Swaps in an antibody Fv against the HigA antitoxin: what does the target's surface ask for?

The target is a HigA family addiction module antitoxin from Xanthomonadaceae, possibly one domain of the full protein. Antitoxins of this family neutralize a partner toxin. The binder is an antibody Fv, a VH and a VL domain. Each chain is numbered sequentially as shown, not by an antibody scheme. Residues marked VH or VL belong to the binder, and unmarked residues belong to the target.

Target sequence: MAEDPKIQTRLSGPTRHPALSGLVIQTFLNGLARALDVPATRIHSIVHGERAISADTAARLARHFGGDAASWLALQATYELKTLPNRSEIERNVQPRVAA

Starting design: VH: QVQLQESGPGLVKPSETLSLTCTVSGGSVSSGFQDWGWIRQPPGKGLEWIGSIFFGRRTNYNPSLKSRVTISVDTSKNQFSLKMNSMTAADTAVYYCARHINLLLFLLYGENDDDLDYWGQGTLVTVSS VL: QSALTQPPSVSGAPGQRVAISCTGSSANTGDALVVHWYQQLPRTAPKLLIYGSDIRLSGVPDRFSGSQSGTSASLVITGLQPEDEADYFCQSEDVEKLIYVFGTGTKVTVL

This is the structural model for those sequences.
């Protein structure tokens, strides 16, 4: 997974499969919210791409699933860089500093 | 394409320890948020999840097997392993390694669903005197 | 540890509908579960068909569908084809307990 990121699914926001708004998935996400001790709306917003994973959420995910909070946050940052909507504009308009 | 291959002995004596290794190719055992697991299937019977390792560090085990199972990762060899103590005839089965589904990880970070799980071919382990 | 309960076998003629139930015991109750479905052809590893209880994996034909109500789930195959003859397993994923439990398996026979 090194050179060719698959950015299309994440650029369109949350994974929009019809079943993601279904009662079974909503019930699953409510269970996650209970396990993390957060409001269900936080988890639903994150899954739908409306809210980023914060340091607080990352710490709770690390406590429950494993890993560490920094790793959960790094994945969020990596995702945001891979899905950056204006990459072409940045590359056109911002020039690298030339080293002598 | 991620590919998994089990290796280890096909015959284990009763009371001994089974040691199996899964070699991962076409991907990294330490990449991202992956669940690397072991599943077994006695001949002609159903599947039983043994356990999994998350982020190369957090293990979750089937409660009925937990006391005699250890799963670990060797990132330098791109492998993960199963150790099961005190084998009996009831432990005779095909053992599979897998990167199995984790729906939460897919919902948070998944790109496509065509890479949700990968299984090795399985290896038969017979427990016999 | 209890497996999820499935019928040992179901059968149907080509073109017919078969349904496979997957039921948790009282020890497996909870509302943080989803169910995944696998197809296992003879002498091969299982292959994921349905995840999240009713979402078909890309490339899986429309004739496969899943549903869930509480701790009971169902896989339905309509328009049964000879290549659908296989073993089918459900598997629960519990986000609170962080465990996976397979069903007992169902052999589908195409008559």
């Amino acid at each position: 997974m090194a050179e060719d990121p698959k950015i299309q699914t994440r650029l369109s926001g949350p994974t929009r499969h019809p079943a993601l708004s279904g009662l079974v998935i909503q019930t699953f996400l409510n269970g996650l919210a209970r396990a993390l001790d957060v409001p269900a709306t936080r988890i639903h917003s994150i899954v739908h791409g409306e809210r980023a994973i914060s340091a607080d959420t990352a710490a709770r995910l690390a406590r429950h699933f494993g890993g560490d909070a920094a790793s959960w946050l790094a994945l969020q940052a990596t995702y945001e860089l891979k899905t950056l909507p204006n990459r072409s504009e940045i590359e056109r308009n911002v020039q690298p500093r030339v080293a002598a | 394409q991620v590919q998994l291959q089990e290796s280890g002995p096909g015959l284990v004596k009763p009371s001994e320890t089974l040691s199996l290794t899964c070699t991962v190719s076409g991907g990294s055992v330490s990449s991202g948020f992956q669940d690397w697991g072991w599943i077994r299937q006695p001949p002609g019977k159903g599947l039983e999840w043994i356990g999994s390792i998350f982020f190369g560090r957090r293990t979750n085990y089937n409660p009925s097997l937990k006391s005699r199972v250890t799963i670990s990762v060797d990132t330098s060899k791109n492998q993960f392993s199963l150790k099961m103590n005190s084998m009996t005839a009831a432990d005779t089965a095909v053992y599979y390694c897998a990167r199995h589904i984790n729906l939460l990880l897919f919902l948070l970070y998944g790109e496509n669903d065509d890479d949700l799980d990968y299984w090795g071919q399985g290896t038969l382990v017979t427990v016999s005197s | 540890q209890s497996a999820l309960t499935q019928p040992p076998s179901v059968s149907g003629a080509p073109g017919q509908r078969v349904a496979i139930s997957c039921t948790g015991s009282s020890a497996n109750t909870g509302d943080a579960l989803v169910v995944h479905w696998y197809q296992q052809l003879p002498r091969t590893a299982p292959k994921l068909l349905i995840y999240g209880s009713d979402i078909r994996l890309s490339g899986v034909p429309d004739r496969f569908s899943g549903s869930q109500s509480g701790t009971s789930a169902s896989l339905v195959i309509t328009g049964l084809q000879p290549e659908d003859e296989a073993d089918y397993f459900c598997q629960s994923e519990d986000v609170e307990k962080l465990i996976y439990v397979f069903g007992t398996g169902t052999k589908v026979t195409v008559l």

The site is largely helical and largely apolar. Phe28 and Leu32 lie at its center, with Phe65, Trp72 and Leu75 nearby. Arg34 supplies a positive charge, and the backbone near His64 offers hydrogen-bonding groups. In the starting model, the long CDR-H3 of VH covers much of the apolar surface, CDR-H2 lies over Phe65 to Ser71, and VL reaches Val24, Phe28 and Arg34.

No measured affinities support the verdicts below: structures and binding outcomes alike are computed predictions. Each mutant is compared with the reference, meaning the best design so far, and its swaps are kept only if it becomes the new reference.

What does VH p.Phe55Ile do? VH Phe55, in CDR-H2, lies against Gly67 and Ser71.

Prediction: the mutant is about as likely to bind as the reference, by the model, and the reference stays. VH Ile55 only grazes Gly66 and Gly67, and the side-chain hydrogen bond from VH Arg58 to the backbone of His64 disappears. Isoleucine is smaller and not aromatic, which may explain the thinner contact; the contacts don't explain why the ranking holds.

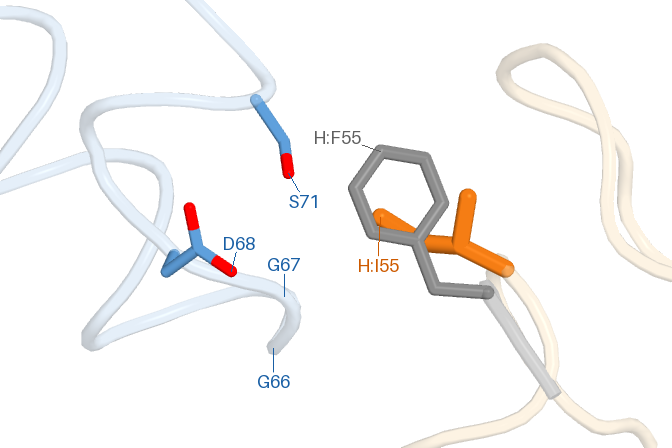
VH p.Phe55Ile, with the old side chain in gray, the new one in orange and target residues Gly66, Gly67, Asp68 and Ser71 in blue. In every panel, a dashed line is a polar contact in that particular model; the text counts only contacts that most of the models share.

What does VH p.Leu103Phe do? VH Leu103, in CDR-H3, touches Phe28.

Prediction: binding is stronger, and the mutant becomes the reference, carrying VH Phe103 forward. The new ring keeps Phe28 and adds Ile25, while VL Ile55 and VL Asp54 now touch Leu20. A likely reason is that a larger aromatic side chain covers more of this apolar patch.

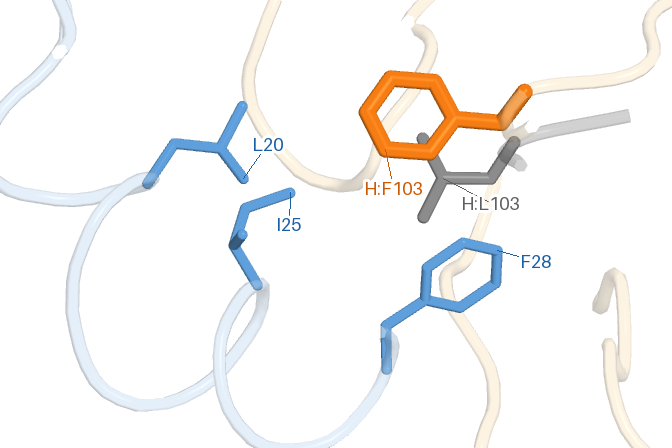
VH p.Leu103Phe beside target residues Leu20, Ile25 and Phe28.

What does VH p.Phe33Leu + VH p.Phe55Leu + VH p.Tyr109Ile do? VH Phe33, in CDR-H1, touches Ser71, Trp72 and Leu75. VH Phe55 covers Gly67 and Ser71, and VH Tyr109, in CDR-H3, rests on Leu75.

Prediction: the triple mutant is less likely to bind, by the model, so the reference stays. VH Leu33 and VH Leu55 both lose Ser71, VH Ile109 keeps Leu75, and the salt bridge from VH Arg57 to Asp68 is gone. Replacing three aromatic side chains with smaller aliphatic ones may leave the surface less well covered, but the swaps cannot be told apart.

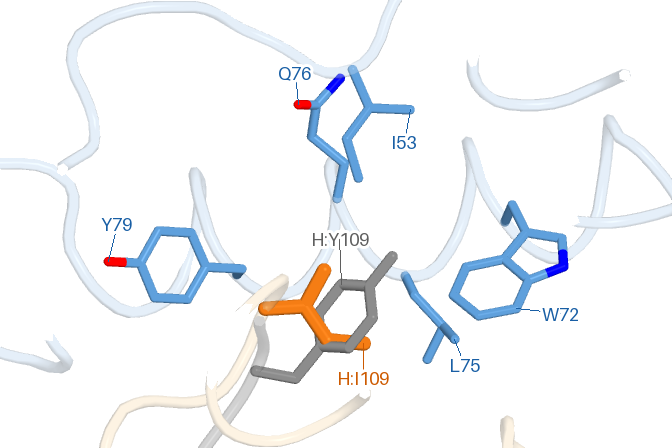
VH p.Tyr109Ile beside target residues Ile53, Trp72, Leu75, Gln76 and Tyr79.

What does VH p.Gly56Ser do? VH Gly56, in CDR-H2, has no steady contact with the target.

Prediction: binding is essentially unchanged, and the reference stays. The VH Ser56 side chain hydrogen-bonds to the backbone of Phe65, and VH Phe55 gains Trp72 and Leu75. In exchange, VH Phe33 loses Ser71 and Trp72, and VH Phe54 loses Gly66. The gains and losses may roughly cancel.

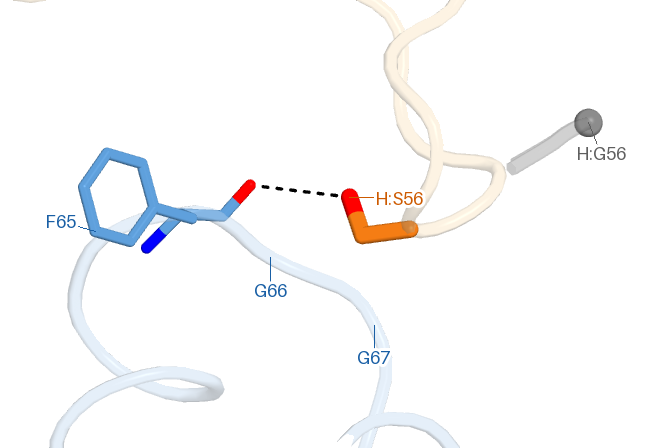
VH p.Gly56Ser beside target residues Phe65, Gly66 and Gly67, with the old binder laid onto the new pose.

What does VH p.Leu105Met + VL p.Leu33Gln + VL p.Glu96Val do? VH Leu105, in CDR-H3, touches Trp72. VL Leu33, in CDR-L1, grazes Phe28. VL Glu96, in CDR-L3, touches Gly31 and forms a salt bridge with Arg34.

Prediction: the modelled interaction gets stronger, and all three swaps enter the reference. VH Met105 still meets Trp72, VL Gln33 still grazes Phe28, and VL Val96 keeps Gly31 but gives up the salt bridge. VL Asp31 still pairs with Arg34, which may soften that loss. The contacts do not show which swap helps.

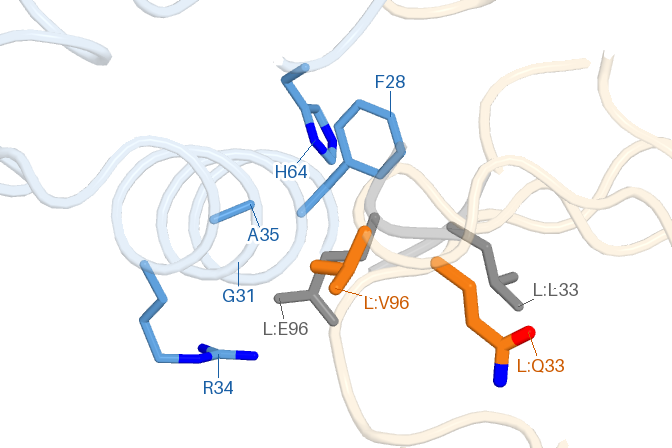
VL p.Glu96Val and VL p.Leu33Gln beside target residues Phe28, Gly31, Arg34, Ala35 and His64.

What does VH p.Arg58Thr + VL p.Gly52Glu + VL p.Ile55Leu do? The VH Arg58 side chain, in CDR-H2, hydrogen-bonds to the backbone of Arg63 and His64 and covers Phe65 and Gly66. In CDR-L2, VL Gly52 grazes Val24, and VL Ile55 has no steady contact in this reference.

Prediction: the swaps strongly diminish predicted binding, and the reference stays. VH Thr58 only skims Phe65 and Gly66, and neither VL swap makes a steady contact. Elsewhere VL Val34 loses Phe28 and VL Val95 loses Leu32. Threonine is probably too small to replace arginine's coverage, though the swaps came together.

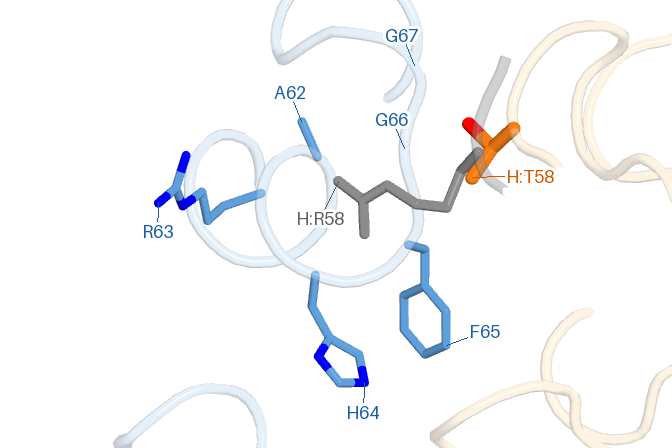
VH p.Arg58Thr beside target residues Ala62, Arg63, His64, Phe65, Gly66 and Gly67.

What does VH p.Tyr109His + VL p.Gln33Val + VL p.Val34Tyr do? VH Tyr109 touches Leu75. In CDR-L1, VL Gln33 grazes Phe28 and VL Val34 sits firmly against it.

Prediction: predicted binding is far weaker, so nothing is carried forward. VH His109 keeps Leu75, but VL Val33 has no steady contact. VL Tyr34 leaves Phe28 for Val24, where its side chain hydrogen-bonds to the backbone, and VH Phe103 loses Phe28 too. Tyrosine may be too bulky for the place valine held, but the effect is not isolated.

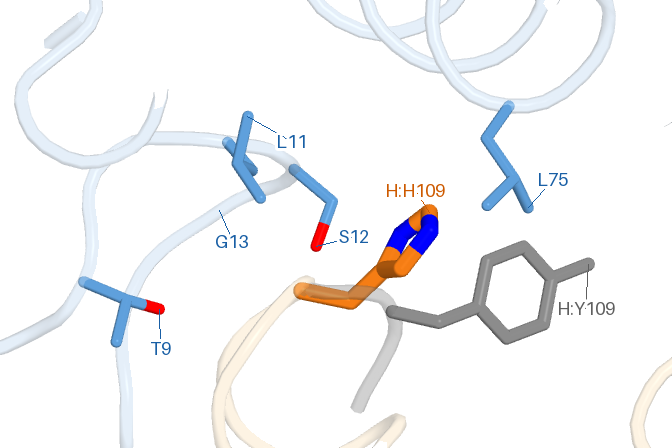
VH p.Tyr109His beside target residues Thr9, Leu11, Ser12, Gly13 and Leu75.

What does VH p.Leu107Phe + VL p.Val34Trp + VL p.Leu98Ser do? VH Leu107, in CDR-H3, and VL Val34 both touch Phe28. VL Leu98, in CDR-L3, covers His64 and Phe65.

Prediction: this mutant is much less likely to bind, by the model, and the reference stands. VH Phe107 adds Pro14, and VL Trp34 adds Leu20 and Val24, yet VH Phe103 loses Phe28, VH Leu104 loses Leu32, and VL Ser98 only grazes Phe65. Two larger aromatics may crowd their neighbors; which swap costs most is unknown.

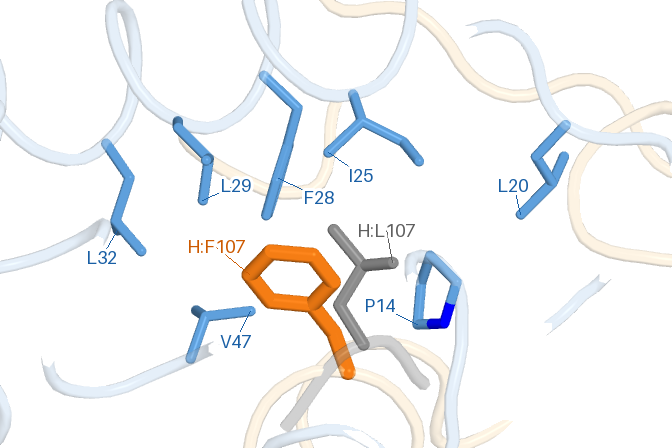
VH p.Leu107Phe beside target residues Pro14, Leu20, Ile25, Phe28, Leu29, Leu32 and Val47.

What does VH p.Phe33Val + VL p.Ala32Phe + VL p.Val34Glu do? VH Phe33 touches Ser71, Trp72 and Leu75. In CDR-L1, VL Ala32 touches Gly31 and VL Val34 touches Phe28.

Prediction: the modelled interaction gets much weaker, and the reference is kept. VL Phe32 gains Phe28, Leu32 and Ala35, VL Glu34 still touches Phe28, and VH Val33 keeps only Leu75. Added contact evidently does not rescue the trio. One plausible cost is placing a charged glutamate against an apolar ring.

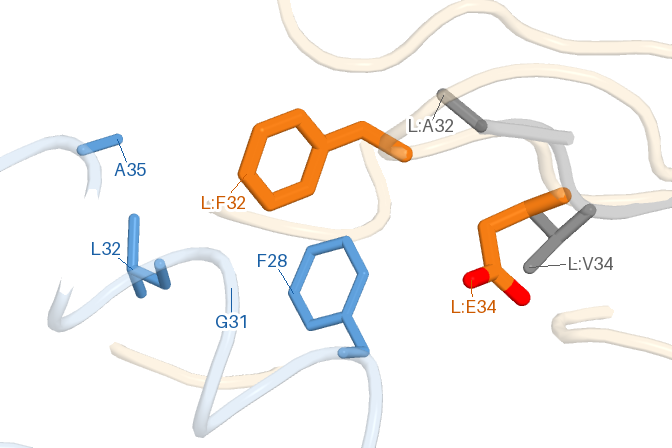
VL p.Ala32Phe and VL p.Val34Glu beside target residues Phe28, Gly31, Leu32 and Ala35, with the old binder laid onto the new pose.

What does VH p.Arg58Trp do? VH Arg58 hydrogen-bonds through its side chain to the backbone of Arg63 and His64 and covers Phe65 and Gly66.

Prediction: there is no real change in predicted binding, and the reference stays. VH Trp58 gives up the hydrogen bonds and Phe65 but covers Gly66 and Gly67, while VH Leu107 gains Leu20. The broad surface of tryptophan may compensate for the lost polar contacts.

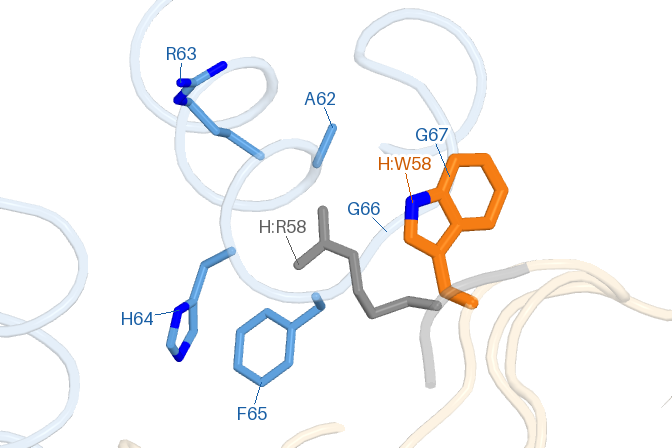
VH p.Arg58Trp beside target residues Ala62, Arg63, His64, Phe65, Gly66 and Gly67.

What does VH p.Leu108Tyr do? VH Leu108, in CDR-H3, lightly touches Arg10, Ile46, Val47 and Trp72.

Prediction: this single swap is predicted to diminish binding greatly, and the reference stays. VH Tyr108 rests on Trp72, a firmer contact than leucine made there, so the contact list alone does not explain the drop. Tyrosine's extra bulk and polar hydroxyl may suit these mostly apolar surroundings poorly.

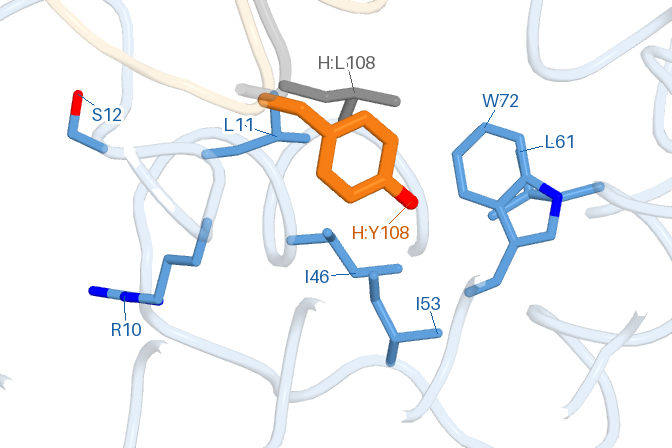
VH p.Leu108Tyr beside target residues Arg10, Leu11, Ser12, Ile46, Ile53, Leu61 and Trp72.

What does VL p.Leu98Asn do? VL Leu98 covers His64 and Phe65.

Prediction: the mutant matches the reference in predicted binding, and the reference stays. VL Asn98 keeps Phe65 and loses His64, while VH Leu107 picks up Leu20. Asparagine is close to leucine in size, which may be why this position tolerates its polarity.

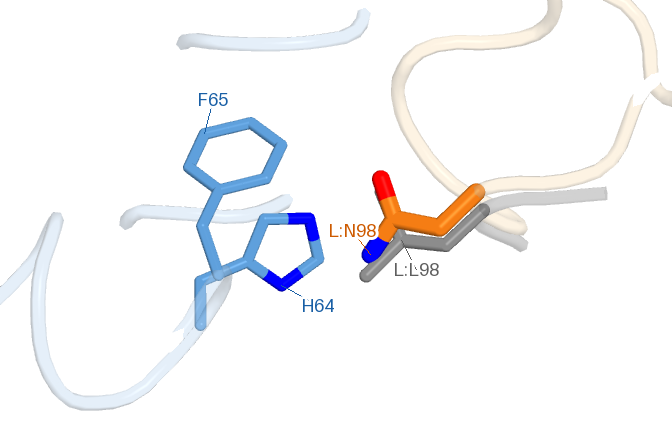
VL p.Leu98Asn beside target residues His64 and Phe65.

What does VH p.Phe55Leu + VH p.Phe106Leu + VL p.Val95Ala do? VH Phe55 covers Gly67 and Ser71, and VH Phe106, in CDR-H3, touches His17. VL Val95, in CDR-L3, touches Phe28, Leu32 and Phe65, and its backbone hydrogen-bonds to His64.

Prediction: predicted binding is weaker, and the reference stays. VH Leu55 only grazes the glycines, VH Leu106 has no steady contact, and VL Ala95 loses Phe65 and the hydrogen bond to His64. All three new side chains are smaller, which probably leaves apolar surface uncovered, but the blame cannot be divided.

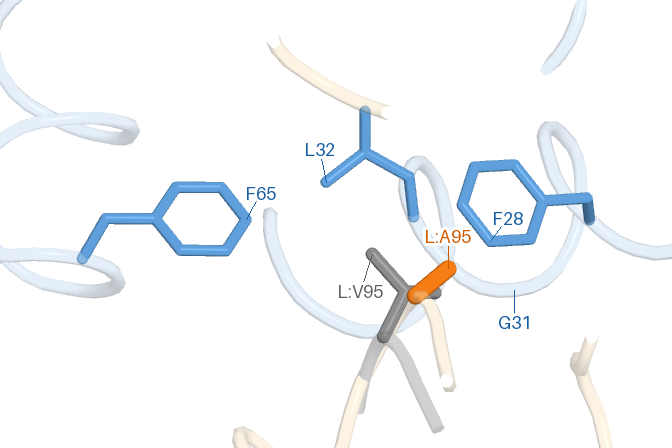
VL p.Val95Ala beside target residues Phe28, Gly31, Leu32 and Phe65.

What does VH p.Gly56Ser + VH p.Gly110Pro + VH p.Leu116Phe do? None of the three old residues, one in CDR-H2 and two in CDR-H3, has a steady contact with the target.

Prediction: the trio is predicted to boost binding, and all three swaps join the reference. The VH Ser56 side chain hydrogen-bonds to the backbone of Phe65, VH Pro110 grazes Thr15 and Tyr79, and VH Phe116 touches nothing steadily. VH Phe55 gains Phe65 and VH Tyr109 gains Gln76, while VH Phe33 keeps only Leu75. VH p.Gly56Ser alone changed nothing earlier, so the gain seems to need one or both partners; proline's rigidity might help.

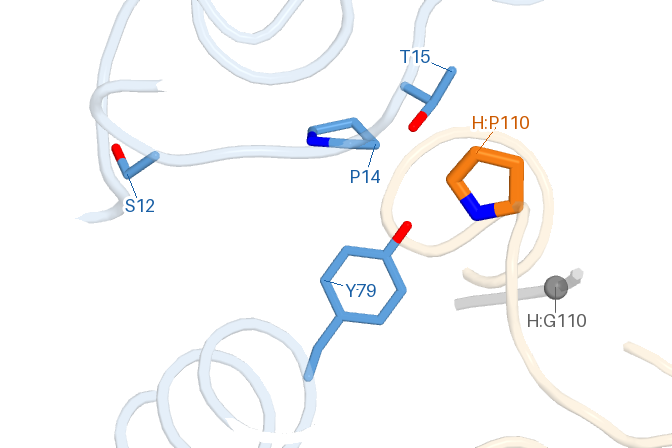
VH p.Gly110Pro beside target residues Ser12, Pro14, Thr15 and Tyr79.

What does VH p.Phe106Trp + VH p.Leu107Ile + VL p.Ala32Val do? VH Phe106 grazes His17, VH Leu107 touches Ile25 and Phe28, and VL Ala32 touches Gly31.

Prediction: the mutant is far less likely to bind, by the model, and the reference stays. The whole pose shifts. VH Ile107 trades Ile25 for Val47, and VL Val32 adds Phe28, but VH Arg58 loses its hydrogen bond to the backbone of His64 and VH Leu104 loses Leu32. Extra bulk at VH 106 and VL 32 may push the binder out of place.

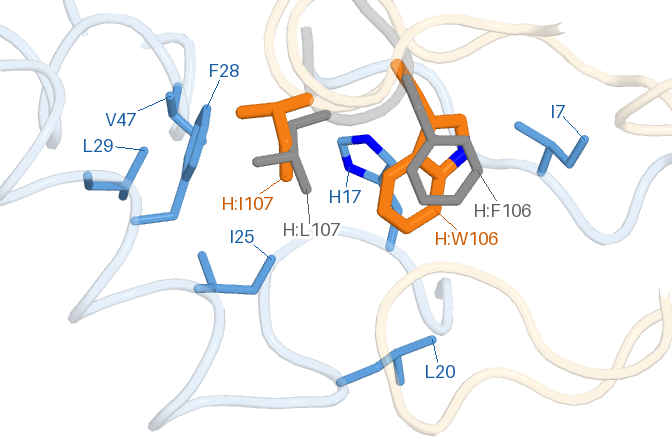
VH p.Leu107Ile and VH p.Phe106Trp beside target residues Ile7, His17, Leu20, Ile25, Phe28, Leu29 and Val47.

What does VL p.Leu98Trp do? VL Leu98 covers His64 and Phe65.

Prediction: predicted binding is weaker, and the reference stays. VL Trp98 keeps Phe65 and loses His64. Asparagine lost His64 too, without a penalty, so that contact is unlikely to be the cause; tryptophan's bulk is a better guess.

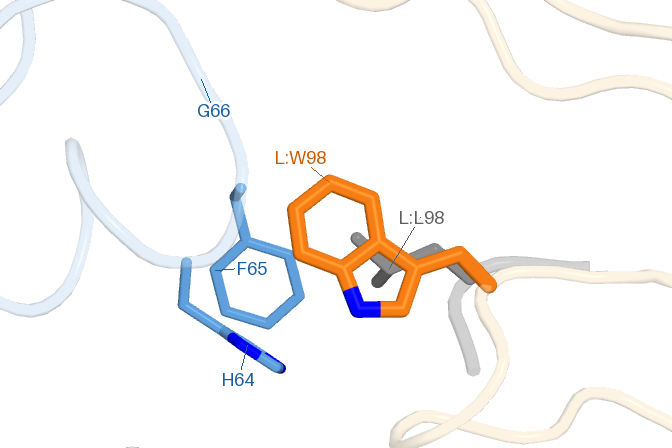
VL p.Leu98Trp beside target residues His64, Phe65 and Gly66.

What does VH p.Phe33Gly + VH p.Arg58Leu + VH p.Pro110Thr do? VH Phe33 touches Leu75. The VH Arg58 side chain hydrogen-bonds to the backbone of His64 and covers Phe65 and Gly66. VH Pro110 grazes Thr15 and Tyr79.

Prediction: the swaps sharply diminish predicted binding, and the reference stays. VH Gly33 barely reaches Leu75, VH Leu58 keeps only Phe65, and VH Thr110 grazes Arg10 and Tyr79. VL Val95 also loses Leu32. Removing the ring at VH 33 and the long polar side chain at VH 58 probably costs coverage, though no single swap is isolated.

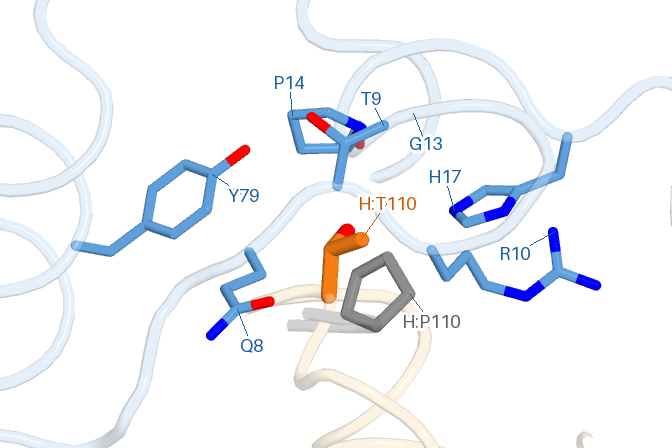
VH p.Pro110Thr beside target residues Gln8, Thr9, Arg10, Gly13, Pro14, His17 and Tyr79.

What does VH p.Phe33Asp + VL p.Ser53Ile + VL p.Glu93Arg do? VH Phe33 touches Leu75, VL Ser53, in CDR-L2, touches Val24, and VL Glu93, in CDR-L3, grazes Phe28.

Prediction: the modelled interaction gets much weaker, and the reference stays. VH Asp33 and VL Arg93 have no steady contact, while VL Ile53 keeps Val24. VH Leu104 loses Leu32 and VH Leu108 loses Val47. A charged aspartate is a poor stand-in for a ring beside Leu75, which may account for part of the drop.

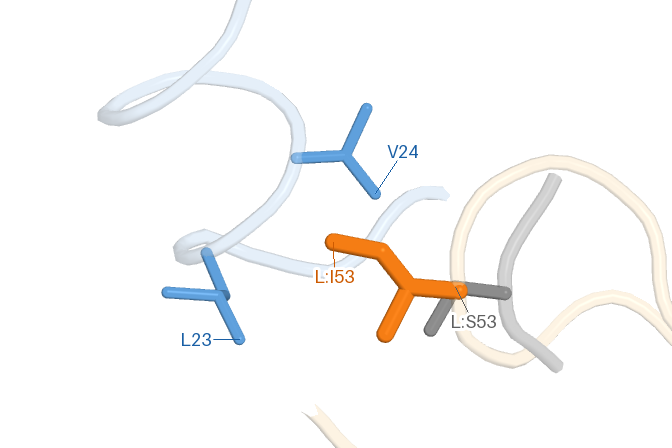
VL p.Ser53Ile beside target residues Leu23 and Val24.

The best design overall is therefore the mutant that brought in VH Ser56, VH Pro110 and VH Phe116, on top of VH Phe103, VH Met105, VL Gln33 and VL Val96. It is much more likely to bind than the starting design, by the model.

Best design: VH: QVQLQESGPGLVKPSETLSLTCTVSGGSVSSGFQDWGWIRQPPGKGLEWIGSIFFSRRTNYNPSLKSRVTISVDTSKNQFSLKMNSMTAADTAVYYCARHINFLMFLLYPENDDDFDYWGQGTLVTVSS VL: QSALTQPPSVSGAPGQRVAISCTGSSANTGDAQVVHWYQQLPRTAPKLLIYGSDIRLSGVPDRFSGSQSGTSASLVITGLQPEDEADYFCQSEDVVKLIYVFGTGTKVTVL

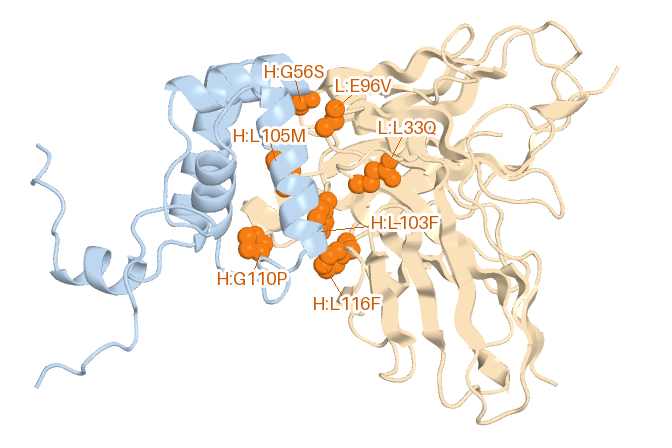
The whole final complex, with the target in pale blue, the binder in pale orange and the side chains that differ from the start as orange spheres.

What does this target want from a binder? The predictions favor an apolar CDR-H3 over the helices. At VH 103, phenylalanine against Phe28 is the clearest lesson, since that swap was tested alone. VH 108 favors leucine near Ile46 and Val47, and tyrosine there is best avoided. VH 107 sits well as leucine, though its replacements were tried only in company.

Around Phe65, VH 58 favors a large side chain: arginine and tryptophan rank alike, while threonine and leucine appeared only in losing combinations. VL 98 accepts leucine or asparagine but not tryptophan. VH 55 tolerates isoleucine, and VH Ser56 is harmless alone.

Other lessons are less certain, because the swaps came in groups. Keeping phenylalanine at VH 33 and valine at VL 34 and VL 95 looks prudent, as every mutant that changed them fell. VL Asp31 offers a negative charge to Arg34, and a second one at VL 96 seems unnecessary. Above all, the predictions advise against charge beside the apolar residues and against bulk where a small side chain already fits, even when it adds contacts.